# Nanobody variants against a PadR family DNA-binding transcriptional regulator

The target is a DNA-binding transcriptional regulator of the PadR family, from Actinomycetes.

Target sequence: MTSRGNLSPVVLAVLALLAEGPRHAYGMQQLIKERGVDLVVNVRTRSGLHTALDRLVRDGLVRVHAVERAERRPERTLYAITETGREALLAAVRSGISAPAAEFPLFPAAVSFLHLLTPEDTLVHLRQRIEALRQQLDTTEAVLQASHKAYVPRLHLLEHEHRTAVVTAELAWLHGVCEDLETGELGWEPYC

Starting nanobody sequence: QVQLQESGGGLVQPGGSLRLSCAASGFTVGDYYMSWVRQAPGEGREWVSSISAGGGATYYADSVKGRFTIARDNVKNTLYLLMDSLKSDDTAVYYCARFDIGRLEDSWGQGTQVTVSS

Predicted structure:
């Protein structure tokens, strides 16, 4: 259950878009893509967007502003943020930047079970991860470079700066672990 | 189709004022990060001002802060740059631009010439 000050990333993004003014779901989907919101928030499907909107309407953070009924076109619902929704949005942004949430990503969990693999098998897969993260870093650097050429102020690039910092730190750690596996400084016998 | 058309440039004396307009079609200006960028003869492009989507937070280069005002009219779908206290250093072609972070693309108008001379 998402508390008032602890919205999921998808719900946060949808609410933030509606804070700018009333919007159709289709229009929000276009802006999510064009602004690169989906580079940091997992909102790639129309059904995920509609699920978030339904939740926000049920919770009173968003209301149906109008329903367009045009001949020869499907009905399109125009959504608008409520005053309660605006308050919840601000609280969620404040909480999201101040309190480290308990996030439990898969990678550290998988790392805690490396004893189930051989050191050699581990090295193969960590090298694959290094390559994948290098590609993600290249993508983020391309966004920053193109944005600088377009004179986008740093304020609107901070999430991409943060992603670069995090991926760079993980790459440094991965290279160290892989080196220790290669030299034998890190090794074990598989338990299972 | 995204189109941007600047207008309102001209010849003005130092200390004068101008209002630049950027008429947009194919999108709503209030939904995008919109910018004014200028290019003086023989120089690179220089960012001037931007306005963010929605609530309209405004940003200015230090060289124009306090003299220029960016604004938009979502009904007319037009971006504005109100320029006061113009200096000879403000002489340039002024462009209106939209940048799409997700597509790594920008869209530019053809520009409008501003000349500040005595």
């Amino acid at each position: 259950m998402t508390s008032r000050g602890n919205l999921s990333p998808v719900v946060l993004a949808v609410l933030a878009l509606l804070a700018e003014g009333p919007r159709h779901a289709y229009g929000m989907q276009q802006l999510i893509k064009e602004r690169g919101v989906d580079l940091v928030v997992n909102v790639r499907t129309r059904s995920g967007l509609h699920t978030a909107l339904d939740r926000l309407v049920r919770d009173g953070l968003v209301r149906v502003h109008a329903v367009e009924r045009a001949e020869r076109r499907p009905e399109r619902t125009l959504y608008a943020i409520t005053e309660t929704g605006r308050e919840a949005l601000l609280a969620a942004v404040r909480s999201g930047i101040s309190a480290p949430a308990a996030e439990f990503p898969l990678f550290p969990a998988a790392v805690s079970f490396l004893h189930l693999l051989t050191p050699e098998d581990t090295l193969v897969h960590l090298r694959q991860r290094i390559e994948a993260l290098r590609q993600q870093l290249d993508t983020t650097e391309a966004v920053l470079q193109a944005s600088h050429k377009a004179y986008v102020p740093r304020l609107h690039l901070l999430e991409h700066e943060h992603r670069t910092a995090v991926v760079t730190a993980e790459l440094a750690w991965l290279h160290g672990v892989c080196e220790d596996l290669e030299t034998g400084e890190l090794g074990w016998e598989p338990y299972c | 189709q995204v189109q941007l058309q600047e207008s309102g440039g001209g010849l003005v004396q130092p200390g004068g004022s101008l209002r630049l307009s950027c008429a947009a079609s194919g999108f709503t200006v209030g939904d995008y990060y919109m910018s004014w960028v200028r290019q003086a003869p023989g120089e690179g492009r220089e960012w001037v001002s931007s306005i963010s989507a929605g609530g309209g937070a405004t940003y200015y280069a230090d060289s124009v802060k306090g003299r220029f005002t960016i604004a938009r009219d979502n009904v007319k779908n037009t971006l504005y740059l109100l320029m006061d206290s113009l200096k000879s250093d403000d002489t340039a072609v002024y462009y209106c631009a939209r940048f799409d972070i997700g597509r790594l693309e920008d869209s530019w108008g053809q520009g409008t010439q501003v000349t500040v001379s005595s």

The structures and binding effects described here are model predictions, so experiments might show something different.

## Trial 1: I101T

If the binder carries I101T in CDR3, it is predicted to bind far less strongly than the starting sequence, which remains the working design. Ile101 rests against target Arg35, and its backbone hydrogen-bonds to that of target Glu34. The variant cannot be placed reliably on the target. Threonine has the same backbone groups, so the likelier problem is a side chain too short to cover the aliphatic stem of Arg35.

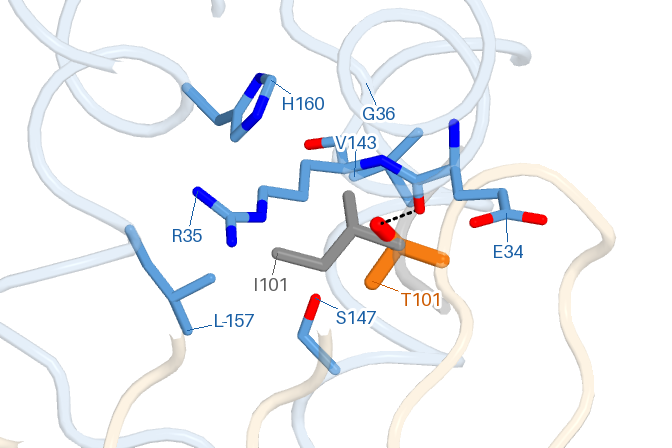
I101T near target Glu34, Arg35 and His160, with the old side chain in gray, the new one in orange and target residues in blue. Here and below, any dashes link polar atoms that lie close in one sampled model; only those that persist from model to model count as bonds in the text.

## Trial 2: F99L and D100S

The expectation is that F99L with D100S, both in CDR3, weakens binding. Binder Phe99 covers a largely nonpolar patch formed by target Ala146, Ser147, Ala150 and Val152, while binder Asp100 sits near the like charge of target Glu34. Leucine offers less surface and serine removes the charge, but the variant's binding geometry is uncertain, and this trial alone cannot separate their effects. The pair is set aside.

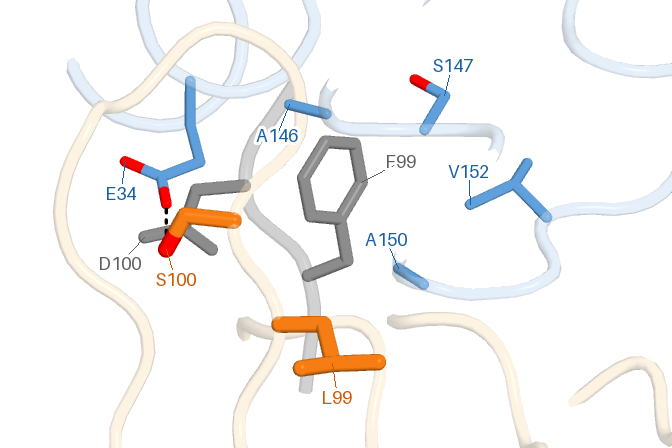
F99L and D100S with target Glu34, Ala146, Ser147, Ala150 and Val152.

## Trial 3: Y33F and L104A

Y33F in CDR1 with L104A in CDR3 seems to diminish predicted affinity greatly, and neither is kept. Binder Tyr33 lies against target loop residues Val152 and Pro153, and binder Leu104 against Ala142, Val143 and Ala146 on a target helix. No dependable complex emerges for the variant. Removing the tyrosine hydroxyl, trimming away most of the leucine, or both could be responsible.

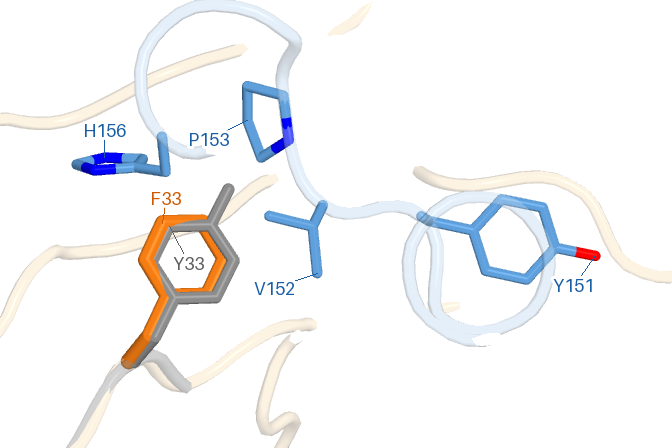
Y33F, laid onto the earlier design's pose, beside target Tyr151, Val152, Pro153 and His156.

## Trial 4: Y33P and D100E

Against the working design, Y33P with D100E likely loses heavily on predicted binding, so the pair is dropped. Proline removes the binder ring that meets target Val152 and Pro153 and constrains the CDR1 backbone. Glutamate keeps a negative charge at the position next to target Glu34. Either could be costly, though the new contacts remain unresolved.

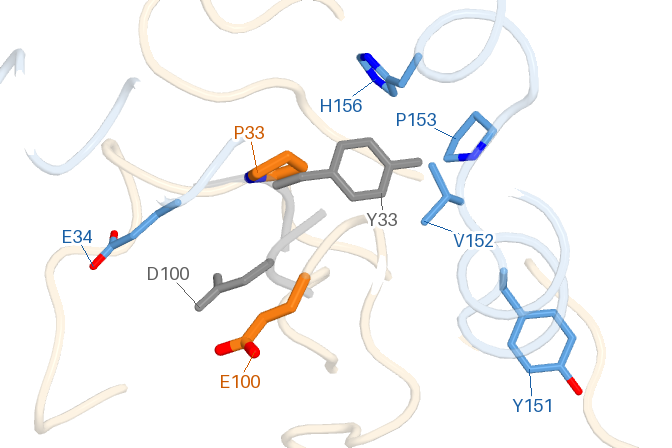
Y33P and D100E with target Glu34, Val152 and Pro153.

## Trial 5: R103G

With R103G in CDR3, the binder is predicted to underperform the working design by a wide margin. Arg103 lies along target Glu34 and forms a salt bridge with it. Glycine has no side chain for either role and may also loosen the loop, which could explain why the variant finds no convincing position on the target. Arginine stays.

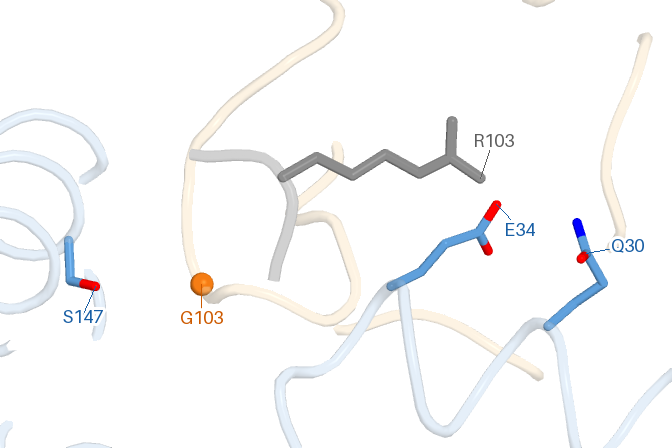
R103G, laid onto the earlier design's pose, with target Gln30, Glu34 and Ser147.

## Trial 6: F99M

The F99M change seems to hurt modelled binding severely, and it leaves the binder's placement in doubt. Methionine is hydrophobic, but it is also narrow and flexible. The target patch of Ala146, Ser147, Ala150 and Val152 consists of small side chains that a broad, rigid ring probably covers better. The binder keeps Phe99.

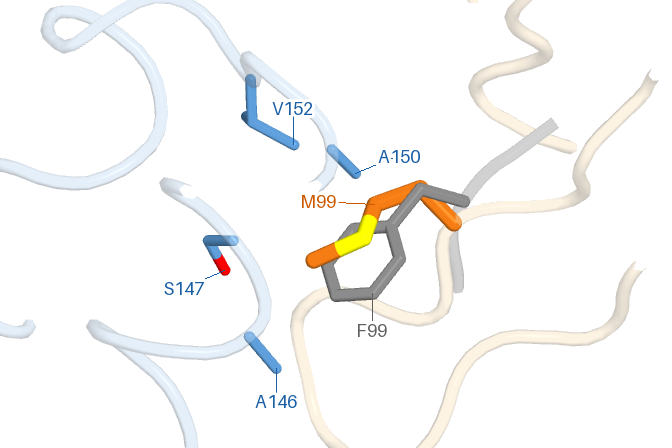
F99M with target Ala146, Ser147, Ala150 and Val152.

## Trial 7: D100S

If the binder receives D100S alone, it is expected to bind more strongly, and this variant becomes the working design. Where aspartate puts a negative charge beside target Glu34, serine hydrogen-bonds to both its side chain and its backbone. Exchanging repulsion for hydrogen bonding apparently outweighs the shifts elsewhere: binder Asp31 now sits near the like charge of target Glu20, and binder Tyr32 loses contact with target Leu31. The result also points to F99L as the harmful change in trial 2.

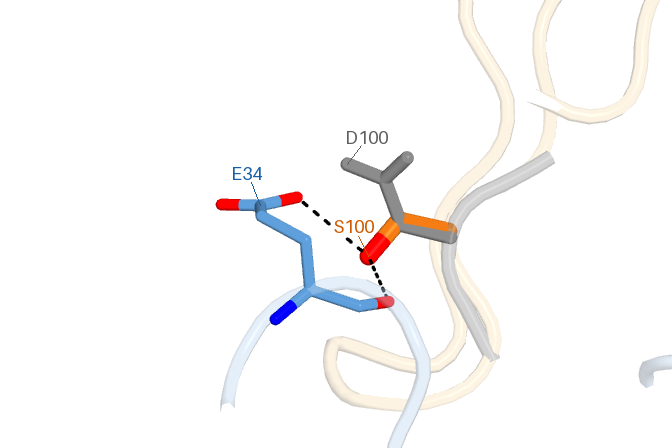
D100S beside target Glu34.

## Trial 8: Y59N and G102S

The prediction is that Y59N in CDR2 with G102S in CDR3 greatly weakens binding. Binder Tyr59 leans on target Pro153 and hydrogen-bonds to target His156, whereas asparagine only grazes Pro153. Binder Ser102 keeps glycine's backbone hydrogen bond to target Glu34 and adds further bonding and packing there.

Meanwhile, binder Ser100 loses its bond to the Glu34 backbone, and binder Arg103 stops packing against that residue. The binder's Val37 also leaves target Tyr151, although its Ile101 gains target Val143. The loss may reflect the missing ring, crowding around Glu34, or both. Neither change is retained.

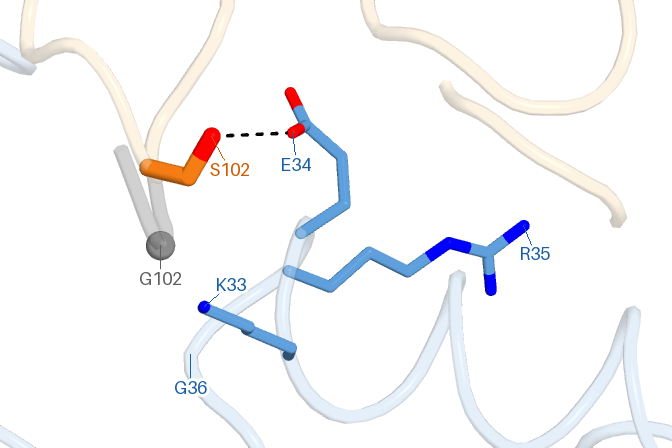
G102S with target Lys33, Glu34, Arg35 and Gly36.

## Trial 9: S52N

S52N in CDR2 appears to diminish computed affinity, so serine stays. Binder Ser52 only brushes target His156, while asparagine packs against it and forms a hydrogen bond. These contacts look favorable and do not explain the result.

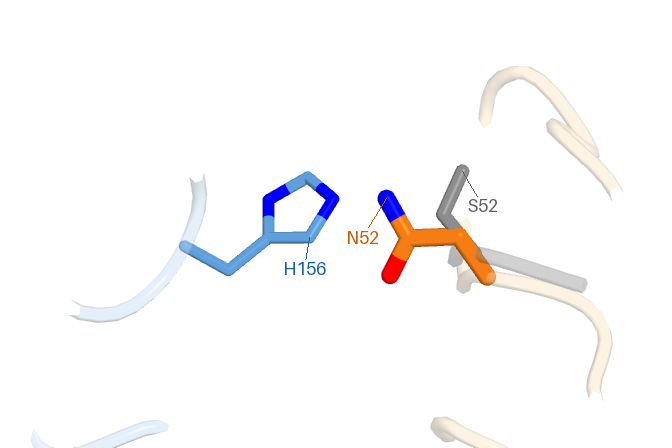
S52N beside target His156.

## Trial 10: G54R and L104I

Compared with the working design, G54R with L104I likely loses by a large margin on modelled binding, and both are discarded. Binder Gly54, in CDR2, scarcely reaches target Glu20 and Arg35, and binder Leu104 sits on target Ala142 and Val143. Arginine adds bulk and charge, while isoleucine moves a branch closer to the backbone. Without a trustworthy structure or a test of each alone, the cause stays open.

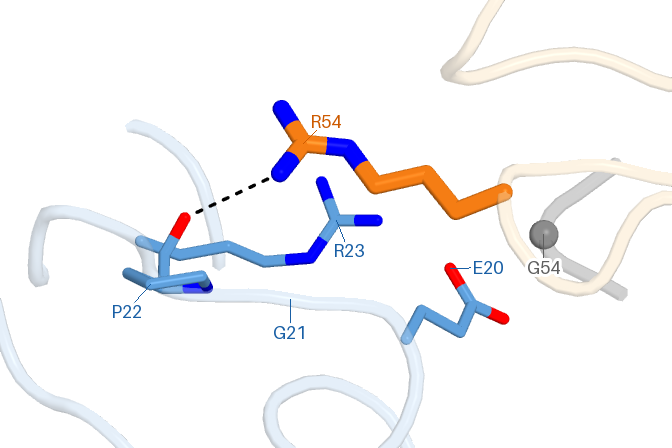
G54R with target Glu20, Gly21, Pro22 and Arg23.

## Trial 11: G55F

Carrying G55F in CDR2, the binder is predicted to outperform the working design, which it replaces. Gly55 makes no lasting contact, whereas phenylalanine settles against Ala19 and Glu20 on a target helix. The ring probably helps by burying more surface, even though binder Val37, in the framework, loses its contact with target Tyr151.

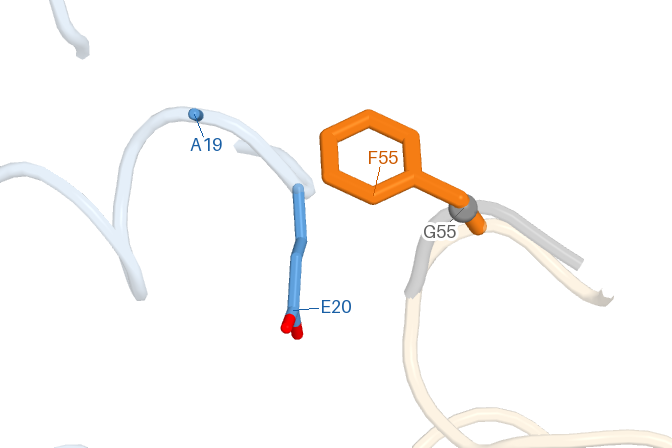
G55F with target Ala19 and Glu20.

## Trial 12: I101K

The I101K change seems to do essentially nothing to predicted binding, and the binder keeps Ile101. Lysine preserves the backbone bond to target Glu34 and the packing against target Arg35. It also contacts the target's Val143 and His160, hydrogen-bonds to its His156 backbone and forms a salt bridge with its Glu159. The cost of stripping water from a charged group may cancel those gains. Since lysine is tolerated and threonine is not, aliphatic reach may be what matters here.

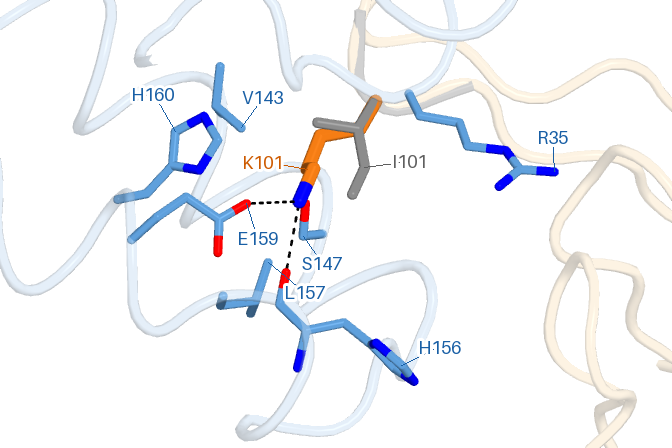
I101K among target Arg35, Val143, His156, Glu159 and His160.

## Trial 13: S100D

If S100D is introduced, the binder is predicted to hold the target less strongly. Aspartate touches target Glu34, but it gives up serine's hydrogen bonds and brings the negative charges together again. This mirrors trial 7, now with binder Phe55 present, and Ser100 is retained.

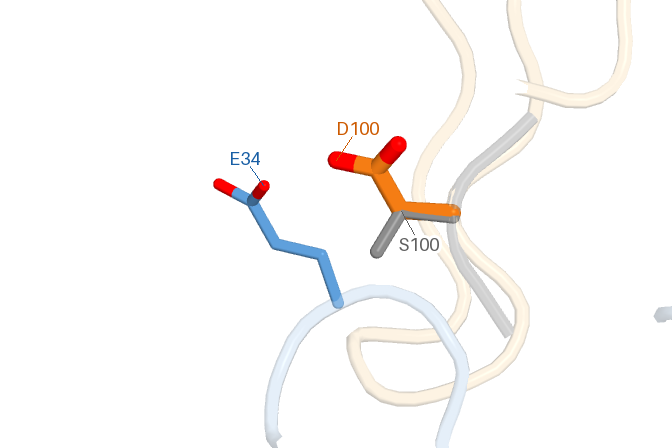
S100D beside target Glu34.

## Trial 14: Y33W and L104Y

The expectation is that Y33W with L104Y strengthens binding, and both enter the working design. Beforehand, binder Tyr33 contacts target Tyr151, Val152 and Pro153 and hydrogen-bonds to the Tyr151 backbone. Tryptophan gives up Tyr151 but keeps Val152 and Pro153 and extends to target His156. Binder Tyr104 meets target Ala142 and Val143, as leucine does. Larger aromatic surfaces may cover these patches more fully, but the gain cannot be assigned to either change alone.

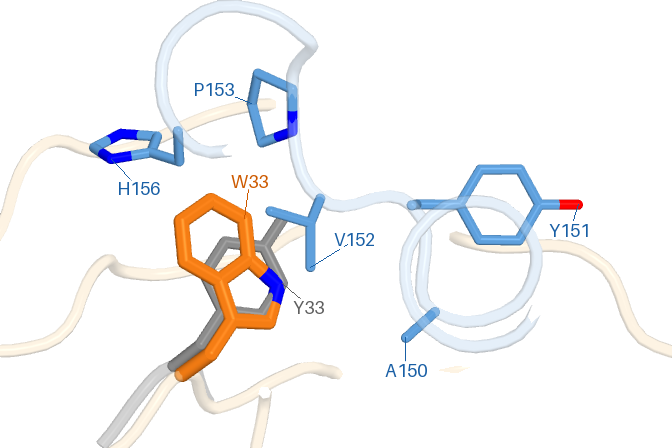
Y33W with target Tyr151, Val152, Pro153 and His156.

## Trial 15: G102W

G102W appears to diminish predicted affinity sharply, so glycine remains. Tryptophan hydrogen-bonds to the target's Arg35 backbone and presses against its Arg35, Gly36, Glu159 and His160, while binder Ile101 gains target Val152. However, the backbone bond from position 102 to target Glu34 disappears, as does the bond from binder Ser100 to the Glu34 side chain. The bulky ring plausibly disturbs the fit of CDR3 around Glu34 by more than its new packing can repay.

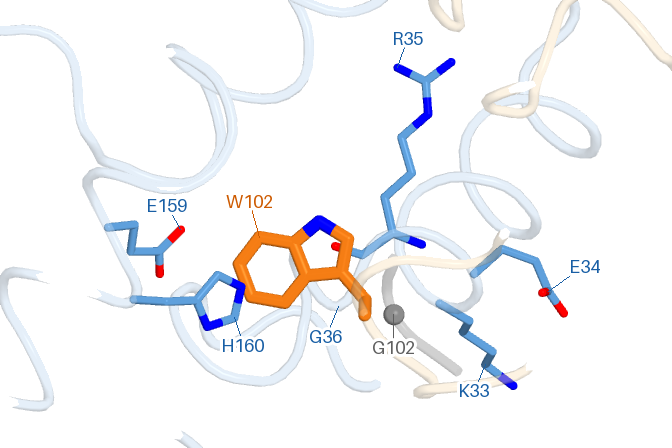
G102W with target Glu34, Arg35, Gly36, Glu159 and His160.

## The design with Y33W, G55F, D100S and L104Y

The highest-ranked variant is that of trial 14. It is predicted to bind far better than the starting nanobody, and its interface is modelled with confidence.

Final sequence: QVQLQESGGGLVQPGGSLRLSCAASGFTVGDYWMSWVRQAPGEGREWVSSISAGFGATYYADSVKGRFTIARDNVKNTLYLLMDSLKSDDTAVYYCARFSIGRYEDSWGQGTQVTVSS

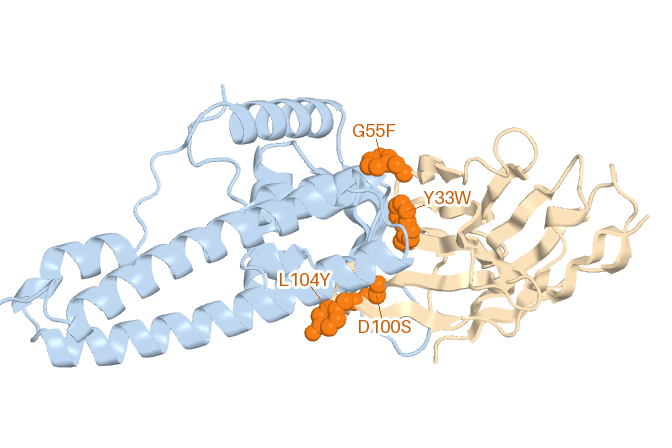
The whole final complex, with the target in pale blue, the binder in pale orange and the side chains that differ from the start as orange spheres.

The predictions favor a binder whose CDR3 fits closely around target Glu34. That means a small, neutral hydrogen-bonding residue such as serine at binder position 100, glycine at 102 bonding through its backbone, and arginine at 103 for the salt bridge. Position 101 accepts isoleucine or lysine, although Ile101 is not among the steady contacts of the final complex.

Around this polar center, they favor aromatic side chains. Binder Phe99 covers the target patch around Ala146 and Ala150, and binder Phe55 reaches target Ala19 and Glu20. Binder Trp33 and Tyr104, supported only as a pair, meet the target's Val152–Pro153 loop and its helix at Ala142–Val143, respectively. Binder Tyr59 spans target Pro153 and His156. The binder's Asp31, Tyr32 and Trp47 contact target Arg23, Glu34 and Tyr151, respectively, but their importance is untested.

The predictions disfavor aspartate at binder position 100, methionine and probably leucine at 99, threonine at 101, tryptophan at 102, glycine at 103 and asparagine at 52. Added contacts alone do not ensure better modelled binding, particularly when they come at the expense of the hydrogen bonds to target Glu34.